Nanobody design against FixK

The target is the transcriptional regulator FixK from Bacillota, or possibly one domain of it: MMSILAQKSLLLSSKIRHISKRTTREKLLSYLYEQASASQSTQFIIPFNRQELADYLCVDRSAMSNELSKLQQEGILSFHKSAFKLIEYKQHKN

The starting binder is a nanobody, numbered sequentially along its chain: QVQLVESGGGLVQVGGSLRLSCVVSGSVSDKYFIGWYRQAPGKRREMVADIDYRGISNYAGSVKGRFTISRDNAKKTSYLQMNNVKPEDTGVYYCRLISSTEYWGQGTQVTVSS

The predicted pose of the binder on its target:
């Protein structure tokens, strides 16, 4: 059983990995791919609204929302509110 | 509120075909995601296929080319067409809907026999 301190450490480590990405797009995709892997599903709900996600990734909310729209237009993902679908994740994650 | 009812499960011979249906009832926005998952005895529930509100689908590698997911938005129904079934396709098949939260059906048993 994982302790509360171990759980906090794991969350902080994940946040550091996402923040280390330089662009808003890279931070966003890194987070979403990790969520898909953890849920073993290409469709999932994240535990954040847009402001909370932007805060978690340390990015501008408007910039992040624009990137989500671009990613959807490019056919990389679909989203609605906190629900996401990664369209090419399982086929190309190498 | 939102309910999912699967149907179409049953006994099917190896190499045969079966079509599962999932009817969504209740009040839900039209921008929901839907998927089919299965659970074999002693195994974790796994994704089989999913489809978003734009009609874009994904498949698990083990079923790609054999199964087809579709949805009829007018009927609020998703279909899983299972062709060329194999013994490893045996399990309980669940429909999953994602909107502001997730909903699961009760499942329908598919048994592949030789």
């Amino acid at each position: 059983m994982m302790s509360i301190l171990a759980q906090k450490s794991l969350l902080l480590s994940s946040k550091i990995r996402h923040i280390s990405k330089r662009t808003t797009r890279e931070k966003l995709l890194s987070y979403l791919y990790e969520q898909a892997s953890a849920s073993q599903s290409t469709q999932f709900i994240i535990p954040f609204n847009r402001q909370e996600l932007a805060d978690y990734l340390c990015v501008d909310r408007s910039a992040m929302s624009n990137e989500l729209s671009k990613l959807q237009q490019e056919g990389i993902l679909s989203f609605h509110k906190s629900a996401f679908k990664l369209i090419e994740y399982k086929q190309h994650k190498n | 509120q939102v309910q999912l009812v699967e149907s179409g499960g049953g006994l099917v011979q190896v190499g045969g075909s079966l079509r599962l249906s999932c009817v969504v009832s209740g009040s839900v926005s039209d921008k929901y995601f839907i998927g089919w998952y299965r659970q074999a005895p002693g195994k974790r529930r796994e994704m089989v296929a999913d489809i978003d509100y734009r009609g874009i689908s994904n498949y698990a590698g083990s079923v790609k080319g054999r199964f087809t997911i579709s949805r009829d938005n007018a009927k609020k129904t998703s279909y899983l067409q299972m062709n060329n079934v194999k013994p490893e396709d045996t399990g309980v098949y669940y429909c999953r809907l994602i909107s502001s939260t997730e909903y699961w059906g009760q499942g329908t048993q598919v048994t592949v026999s030789s």

The binding outcomes given here come from scoring interfaces in predicted structures, not from measurements.

1. What does Y53G in the binder's CDR2 do to the starting design, the first baseline? Result: The design is predicted to bind far more weakly. Tyr53 packs against the target's Phe79 and His80 and hydrogen-bonds to the Phe79 backbone. Glycine, with no side chain, keeps no stable contact, and the binder's Ile98 also loses touch with the target's Phe44.

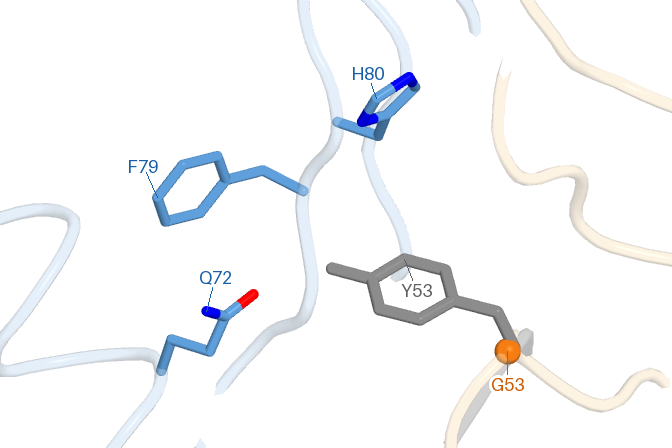
Y53G is shown near target residues Gln72, Phe79 and His80, with the old side chain gray, the new one orange and the target's residues blue. In every panel, a dashed line is a polar contact in that particular model; only those that persist from model to model count as bonds in the text.

2. How does S100D in CDR3 compare with the baseline? Result: It ranks about level and is not kept. Ser100 only grazes the target's Ile45, whereas aspartate forms a salt bridge with the target's Lys81. That pairing may lie too far toward the edge of the interface to add much.

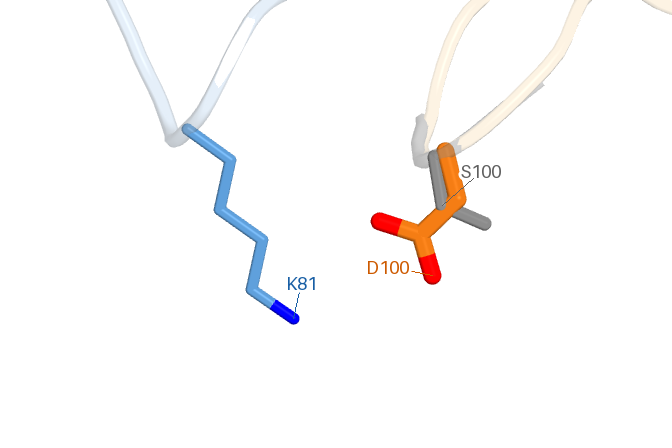
S100D is shown with the target's Lys81.

3. What happens when D50V and S57R in CDR2 are combined with I98V in CDR3? Result: The design ranks far lower, with no reliable binding pose. In the baseline, Asp50 hydrogen-bonds to the target's Thr42 and forms a salt bridge with Lys85, which valine cannot do. Ser57 brushes that same lysine, so arginine could bring like charges together, and valine shortens the side chain lying on the target's Gln43, Phe44 and Ile45. Any of these could contribute.

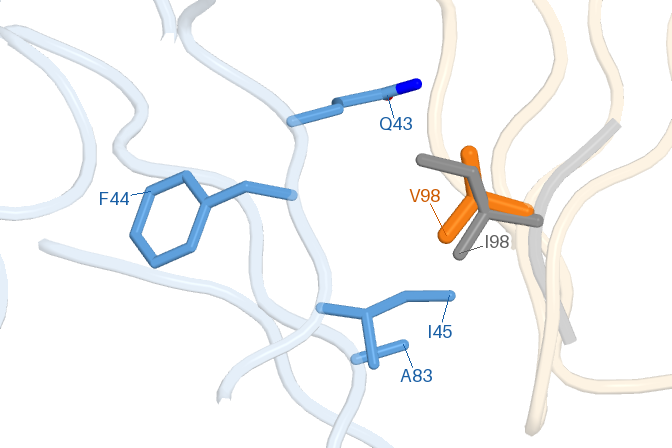
I98V is laid onto the baseline's pose beside the target's Gln43, Phe44, Ile45 and Ala83.

4. How does I34T in CDR1 fare? Result: The modelled interaction gets stronger, and this design becomes the baseline. Both isoleucine and threonine hydrogen-bond to the target's Gln43 through their own backbone, so the contacts do not explain the gain.

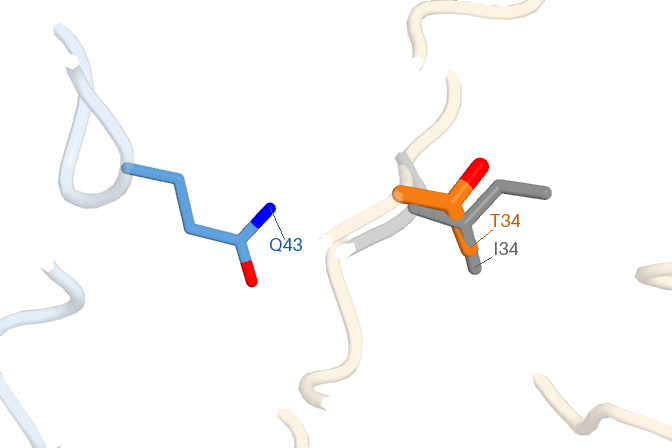
I34T is shown with the target's Gln43.

5. What is the effect of I98L in CDR3? Result: Predicted binding is essentially unchanged, and the baseline stays. Leucine covers the target's Gln43, Phe44 and Ile45 as isoleucine does, though it no longer packs against Ala83. This largely hydrophobic strand surface seems to accept either shape.

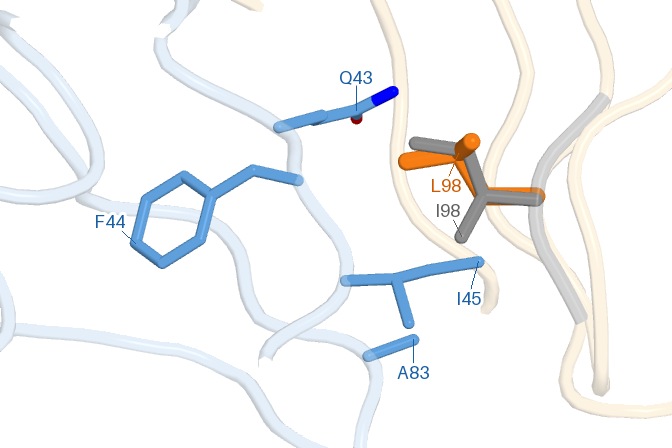
I98L appears beside the target's Gln43, Phe44, Ile45 and Ala83.

6. What follows from N58R in CDR2? Result: The replacement is computed to be strongly unfavorable. Asn58 hydrogen-bonds to the target's Thr42 and to the backbone of Leu86. Arginine merely rests against Thr42 and reaches to the Tyr89 backbone instead. Its length, and its positive charge near the target's Lys85, may suit this spot poorly.

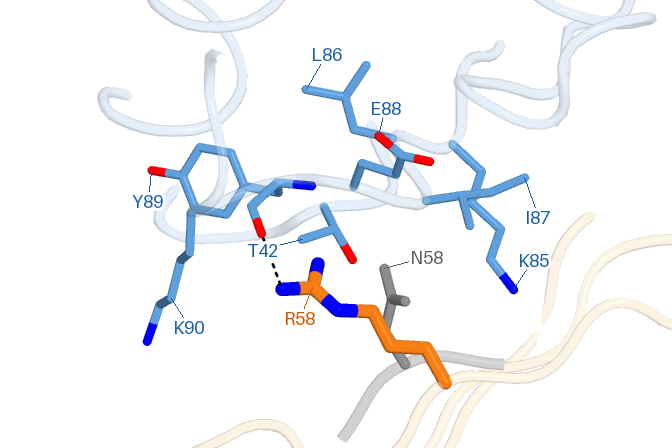
N58R is shown among target residues including Thr42, Lys85, Leu86 and Tyr89.

7. How does the binder respond to Y53R in CDR2? Result: It is predicted to bind much more weakly, and no dependable pose emerges. Arginine is large and can donate hydrogen bonds, yet it does not substitute for tyrosine against the target's Phe79 and His80. Taken with Y53G, this suggests that the site favors the flat ring, its hydroxyl or both.

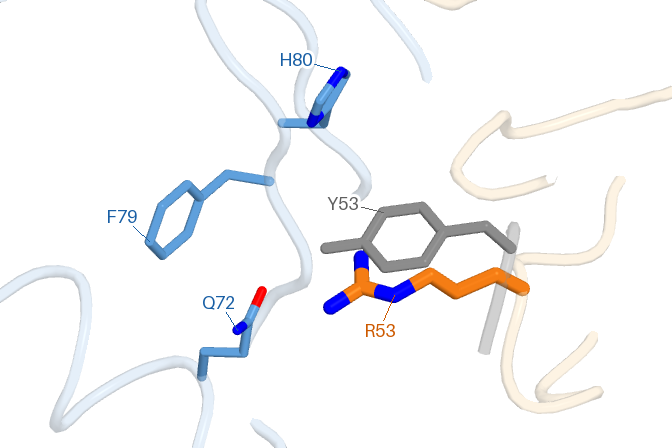
Y53R is shown near the target's Gln72, Phe79 and His80.

8. Where does F33L in CDR1 rank? Result: It ranks far below the baseline, and the model cannot place the binder with confidence. Phe33 lies across the target's Gln43, Ser78, Phe79, Ala83, Phe84 and Lys85, spanning neighboring strands. Leucine is also hydrophobic, so the breadth and flatness of the aromatic ring probably matter.

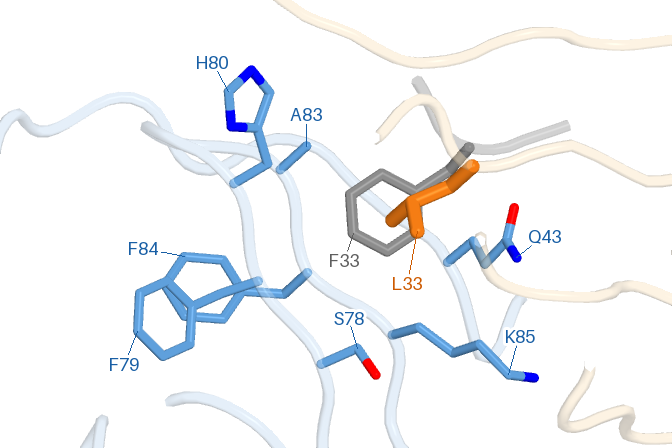
F33L is shown against target residues including Gln43, Ser78, Phe79, Ala83, Phe84 and Lys85.

9. What do K31L and F33S in CDR1, I56Q in CDR2 and S100W in CDR3 do together? Result: The modelled interaction gets far weaker, and the pose is uncertain. In the baseline, Lys31 rests on the target's His80, Ile56 lies against Lys85 and Ile87, and Ser100 hardly reaches Ile45. Losing the Phe33 ring is a plausible cause given F33L, but this design cannot separate the replacements.

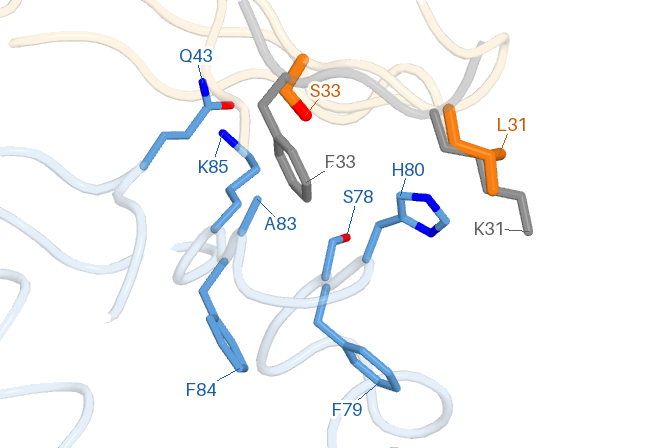
F33S and K31L are laid onto the baseline's pose near the target's Gln43, Phe79, His80 and Phe84.

10. What comes of F33Q in CDR1 with I51Q and N58G in CDR2? Result: The combination is computed to be unfavorable. Gln33 hydrogen-bonds to the target's Gln43 and the Phe84 backbone but gives up most of the ring's packing. Position 51 loses its backbone hydrogen bond to Gln43, and Gly58 loses the bonds to Thr42 and Leu86. The binder's Tyr53 and Arg54 also shed hydrogen bonds, so the new polar contacts apparently cannot offset a wider loosening.

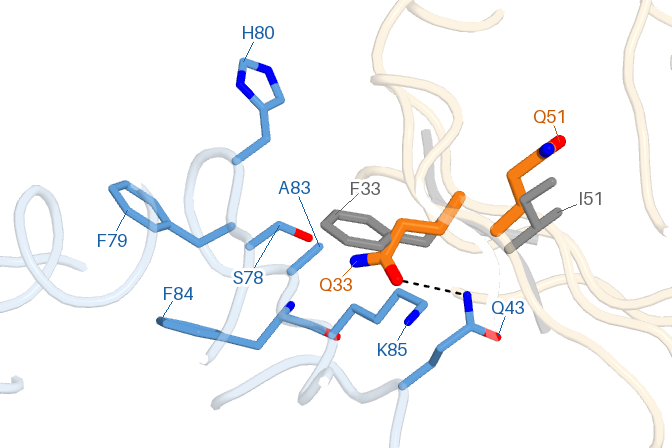
F33Q and I51Q are shown with target residues including Gln43, Phe79, Phe84 and Lys85.

11. How do S57T and N58S in CDR2 fare alongside S99N in CDR3? Result: The design is predicted to bind more tightly and becomes the baseline. Ser58 trades asparagine's bonds to the target's Thr42 and Leu86 for a hydrogen bond to Lys85. Position 57 still only skims Lys85, and position 99 only skims Ile45 and Ala83. The serine makes the clearest change in contacts, but it is not tested alone.

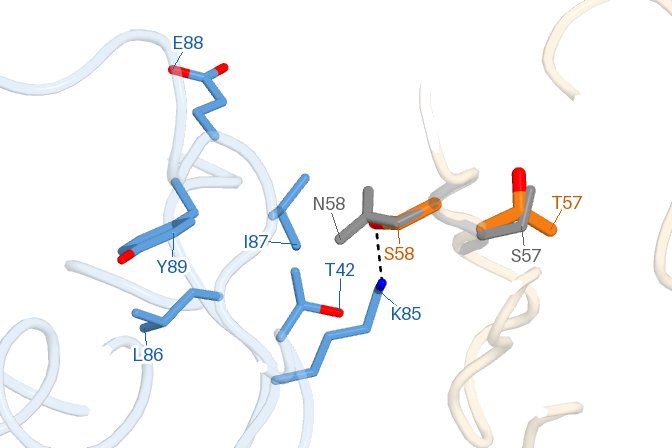
N58S and S57T are shown near target residues including Thr42, Lys85, Leu86 and Ile87.

12. What is the outcome of I51E and R54P in CDR2 with E102M in CDR3? Result: The ranking falls steeply, and no convincing pose is found. Arg54 packs against the target's helical Gln72 and hydrogen-bonds to Ser78 and the Leu77 backbone. Proline cannot make those bonds and may distort the loop. Ile51 and Glu102 have little contact with the target, although a charge at position 51 could disturb the nanobody's own core.

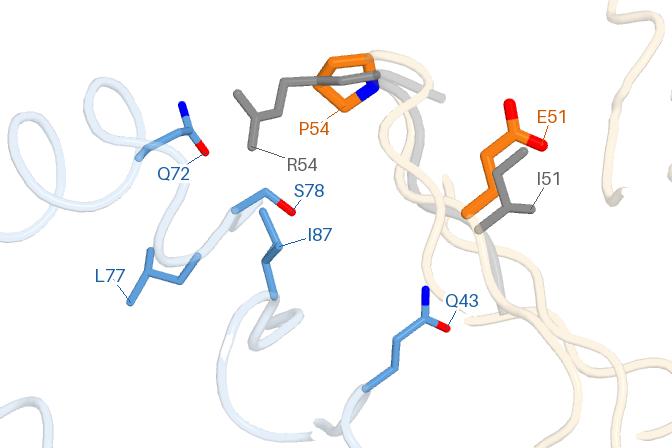
R54P and I51E are shown with the target's Gln43, Gln72, Leu77, Ser78 and Ile87.

13. What happens with I56Y in CDR2 plus I98L, N99S and S100D in CDR3? Result: This design ranks higher and takes over as the baseline. Tyr56 packs against the target's Ile87, where isoleucine also touched Lys85. Leu98 keeps the Gln43 to Ile45 stretch covered but leaves Ala83, while Ser99 and Asp100 remain marginal. The binder's Arg54 gains a hydrogen bond to the Gln72 backbone, and Tyr53 comes off His80. I98L and S100D were each neutral on earlier baselines, which makes Tyr56 a candidate for the gain without isolating it.

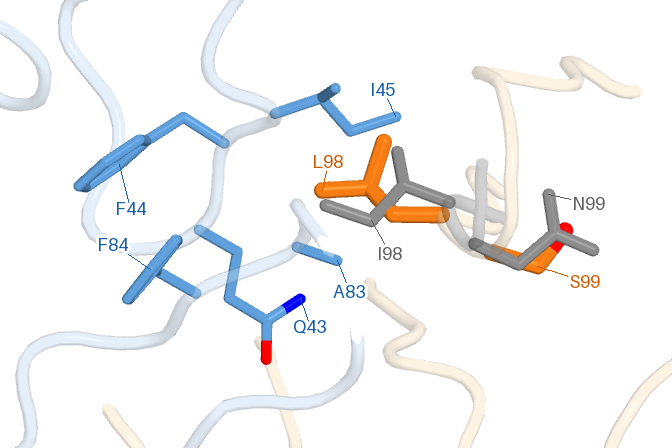
I98L and N99S are shown beside the target's Gln43, Phe44, Ile45, Ala83 and Phe84.

14. What does L98D in CDR3 do? Result: The modelled interaction gets weaker. Aspartate keeps contact with the target's Ile45 but not with Gln43 or Phe44, and a short, charged side chain is probably a poor match for this hydrophobic patch. The binder's Asp50 also loses its hydrogen bond to Thr42, and Arg96 loses those to Ser41 and the Gln43 backbone.

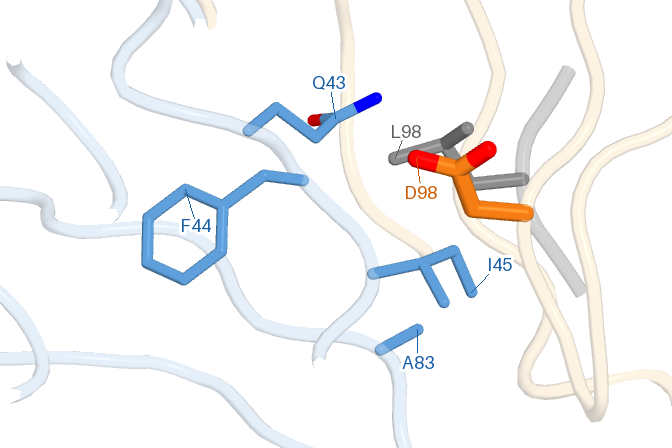
L98D is shown against the target's Gln43, Phe44, Ile45 and Ala83.

15. How does F33P in CDR1 fare with Y53F and R54S in CDR2? Result: Predicted binding is far weaker, with no trustworthy pose. Proline removes the broad ring at position 33. Phenylalanine lacks the hydroxyl that lets Tyr53 bond to the target's Gln72 and Phe79 backbone, and serine lacks arginine's reach toward Gln72, Leu77 and Ser78. The share of each loss is unknown.

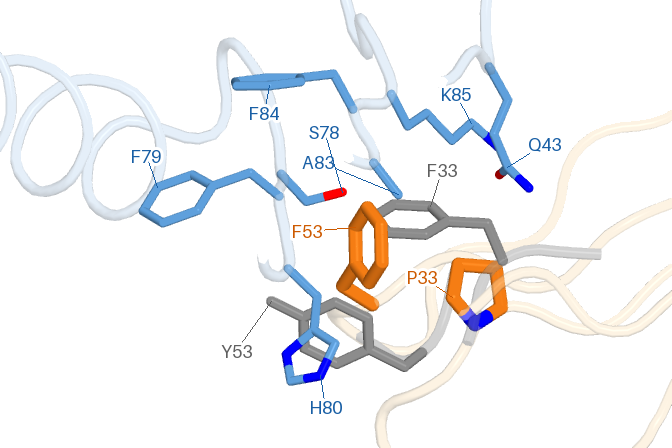
F33P and Y53F are shown with target residues including Gln43, Phe79, His80 and Phe84.

16. Where do F33L in CDR1, D50T in CDR2, and R96H and S99K in CDR3 together leave the design? Result: It ranks much lower and cannot be reliably positioned on the target. F33L alone had a similar effect earlier, so little can be concluded about the rest. Threonine cannot keep Asp50's salt bridge to the target's Lys85, and histidine may be too short for Arg96's bonds to Ser41 and Gln43. Ser99 has only glancing contacts to lose.

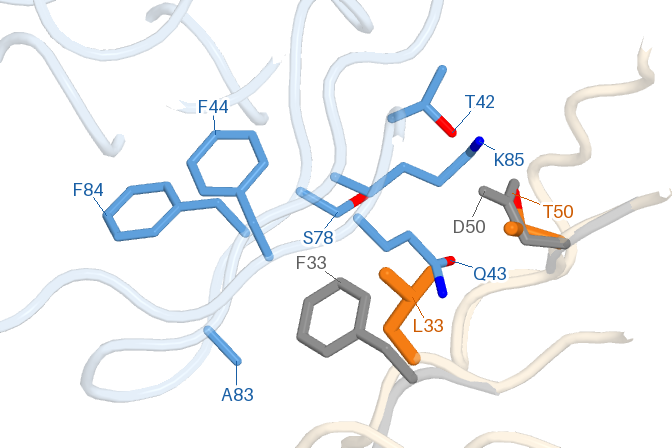
F33L and D50T are laid onto the baseline's pose near the target's Thr42, Gln43, Phe84 and Lys85.

17. What is the effect of Y56F in CDR2? Result: The replacement is computed to be roughly neutral, and Tyr56 stays. Either ring packs against the target's Ile87, so the hydroxyl appears dispensable. The binder's Asp100 picks up a salt bridge to the target's Lys81, again without an evident benefit.

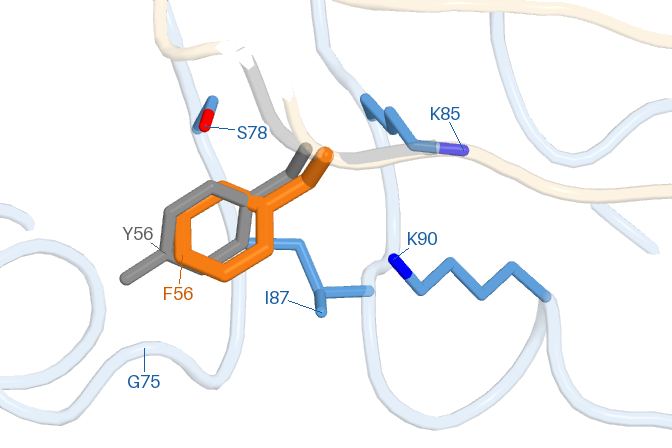
Y56F is shown with target residues including Ser78, Lys85 and Ile87.

18. How does Y56T in CDR2 compare with the baseline? Result: The design is predicted to bind more weakly. Threonine still touches the target's Ile87 and adds Lys85, but the binder's Asp52 stops packing against Ser78, and Arg54 loses its hydrogen bonds to Leu77 and Ser78. A bulky hydrophobic side chain at position 56 may help hold the rest of the loop in place.

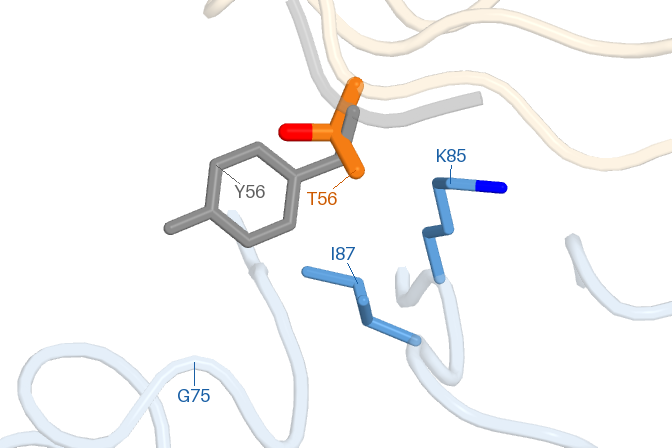
Y56T is shown with the target's Gly75, Lys85 and Ile87.

The best design overall is design 13, which carries I34T, I56Y, S57T, N58S, I98L and S100D. It ranks far above the start, and its interface is predicted with confidence. Its sequence is: QVQLVESGGGLVQVGGSLRLSCVVSGSVSDKYFTGWYRQAPGKRREMVADIDYRGYTSYAGSVKGRFTISRDNAKKTSYLQMNNVKPEDTGVYYCRLLSDTEYWGQGTQVTVSS

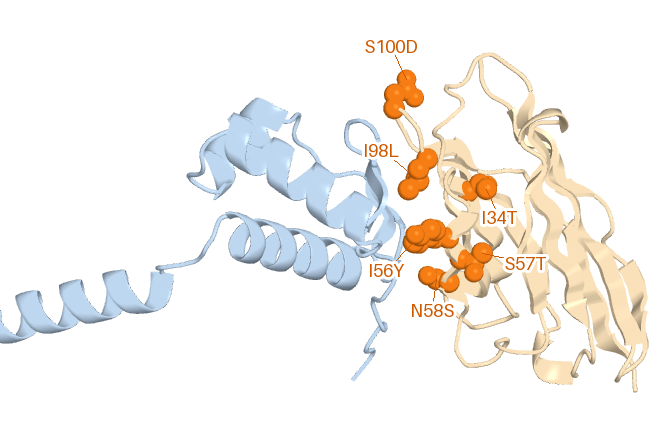
The final complex is shown with the target pale blue, the binder pale orange and the side chains that differ from the start as orange spheres.

Against FixK, the predictions favor a binder that covers the exposed strands with aromatic and aliphatic side chains. Phenylalanine at binder position 33 spans the surface around the target's Gln43, Phe79 and Phe84, and tyrosine at 53 both packs against Phe79 and bonds to its backbone. Position 56 suits tyrosine or phenylalanine against the target's Ile87, while position 98 suits leucine or isoleucine over Phe44 and Ile45. Threonine is preferred to isoleucine at 34, for reasons the contacts do not reveal.

Polar contacts surround this packing. The binder's Asp50 and Ser58 meet the target's Lys85, Asp52 and Arg54 bond to Ser78, and Arg96 bonds to Ser41 and Gln43. These are present in the best design, though none is isolated by a single replacement.

The predictions argue against replacing Phe33, and against glycine or arginine at 53, threonine at 56, arginine at 58 and aspartate at 98. They show little reward for a peripheral salt bridge to the target's Lys81.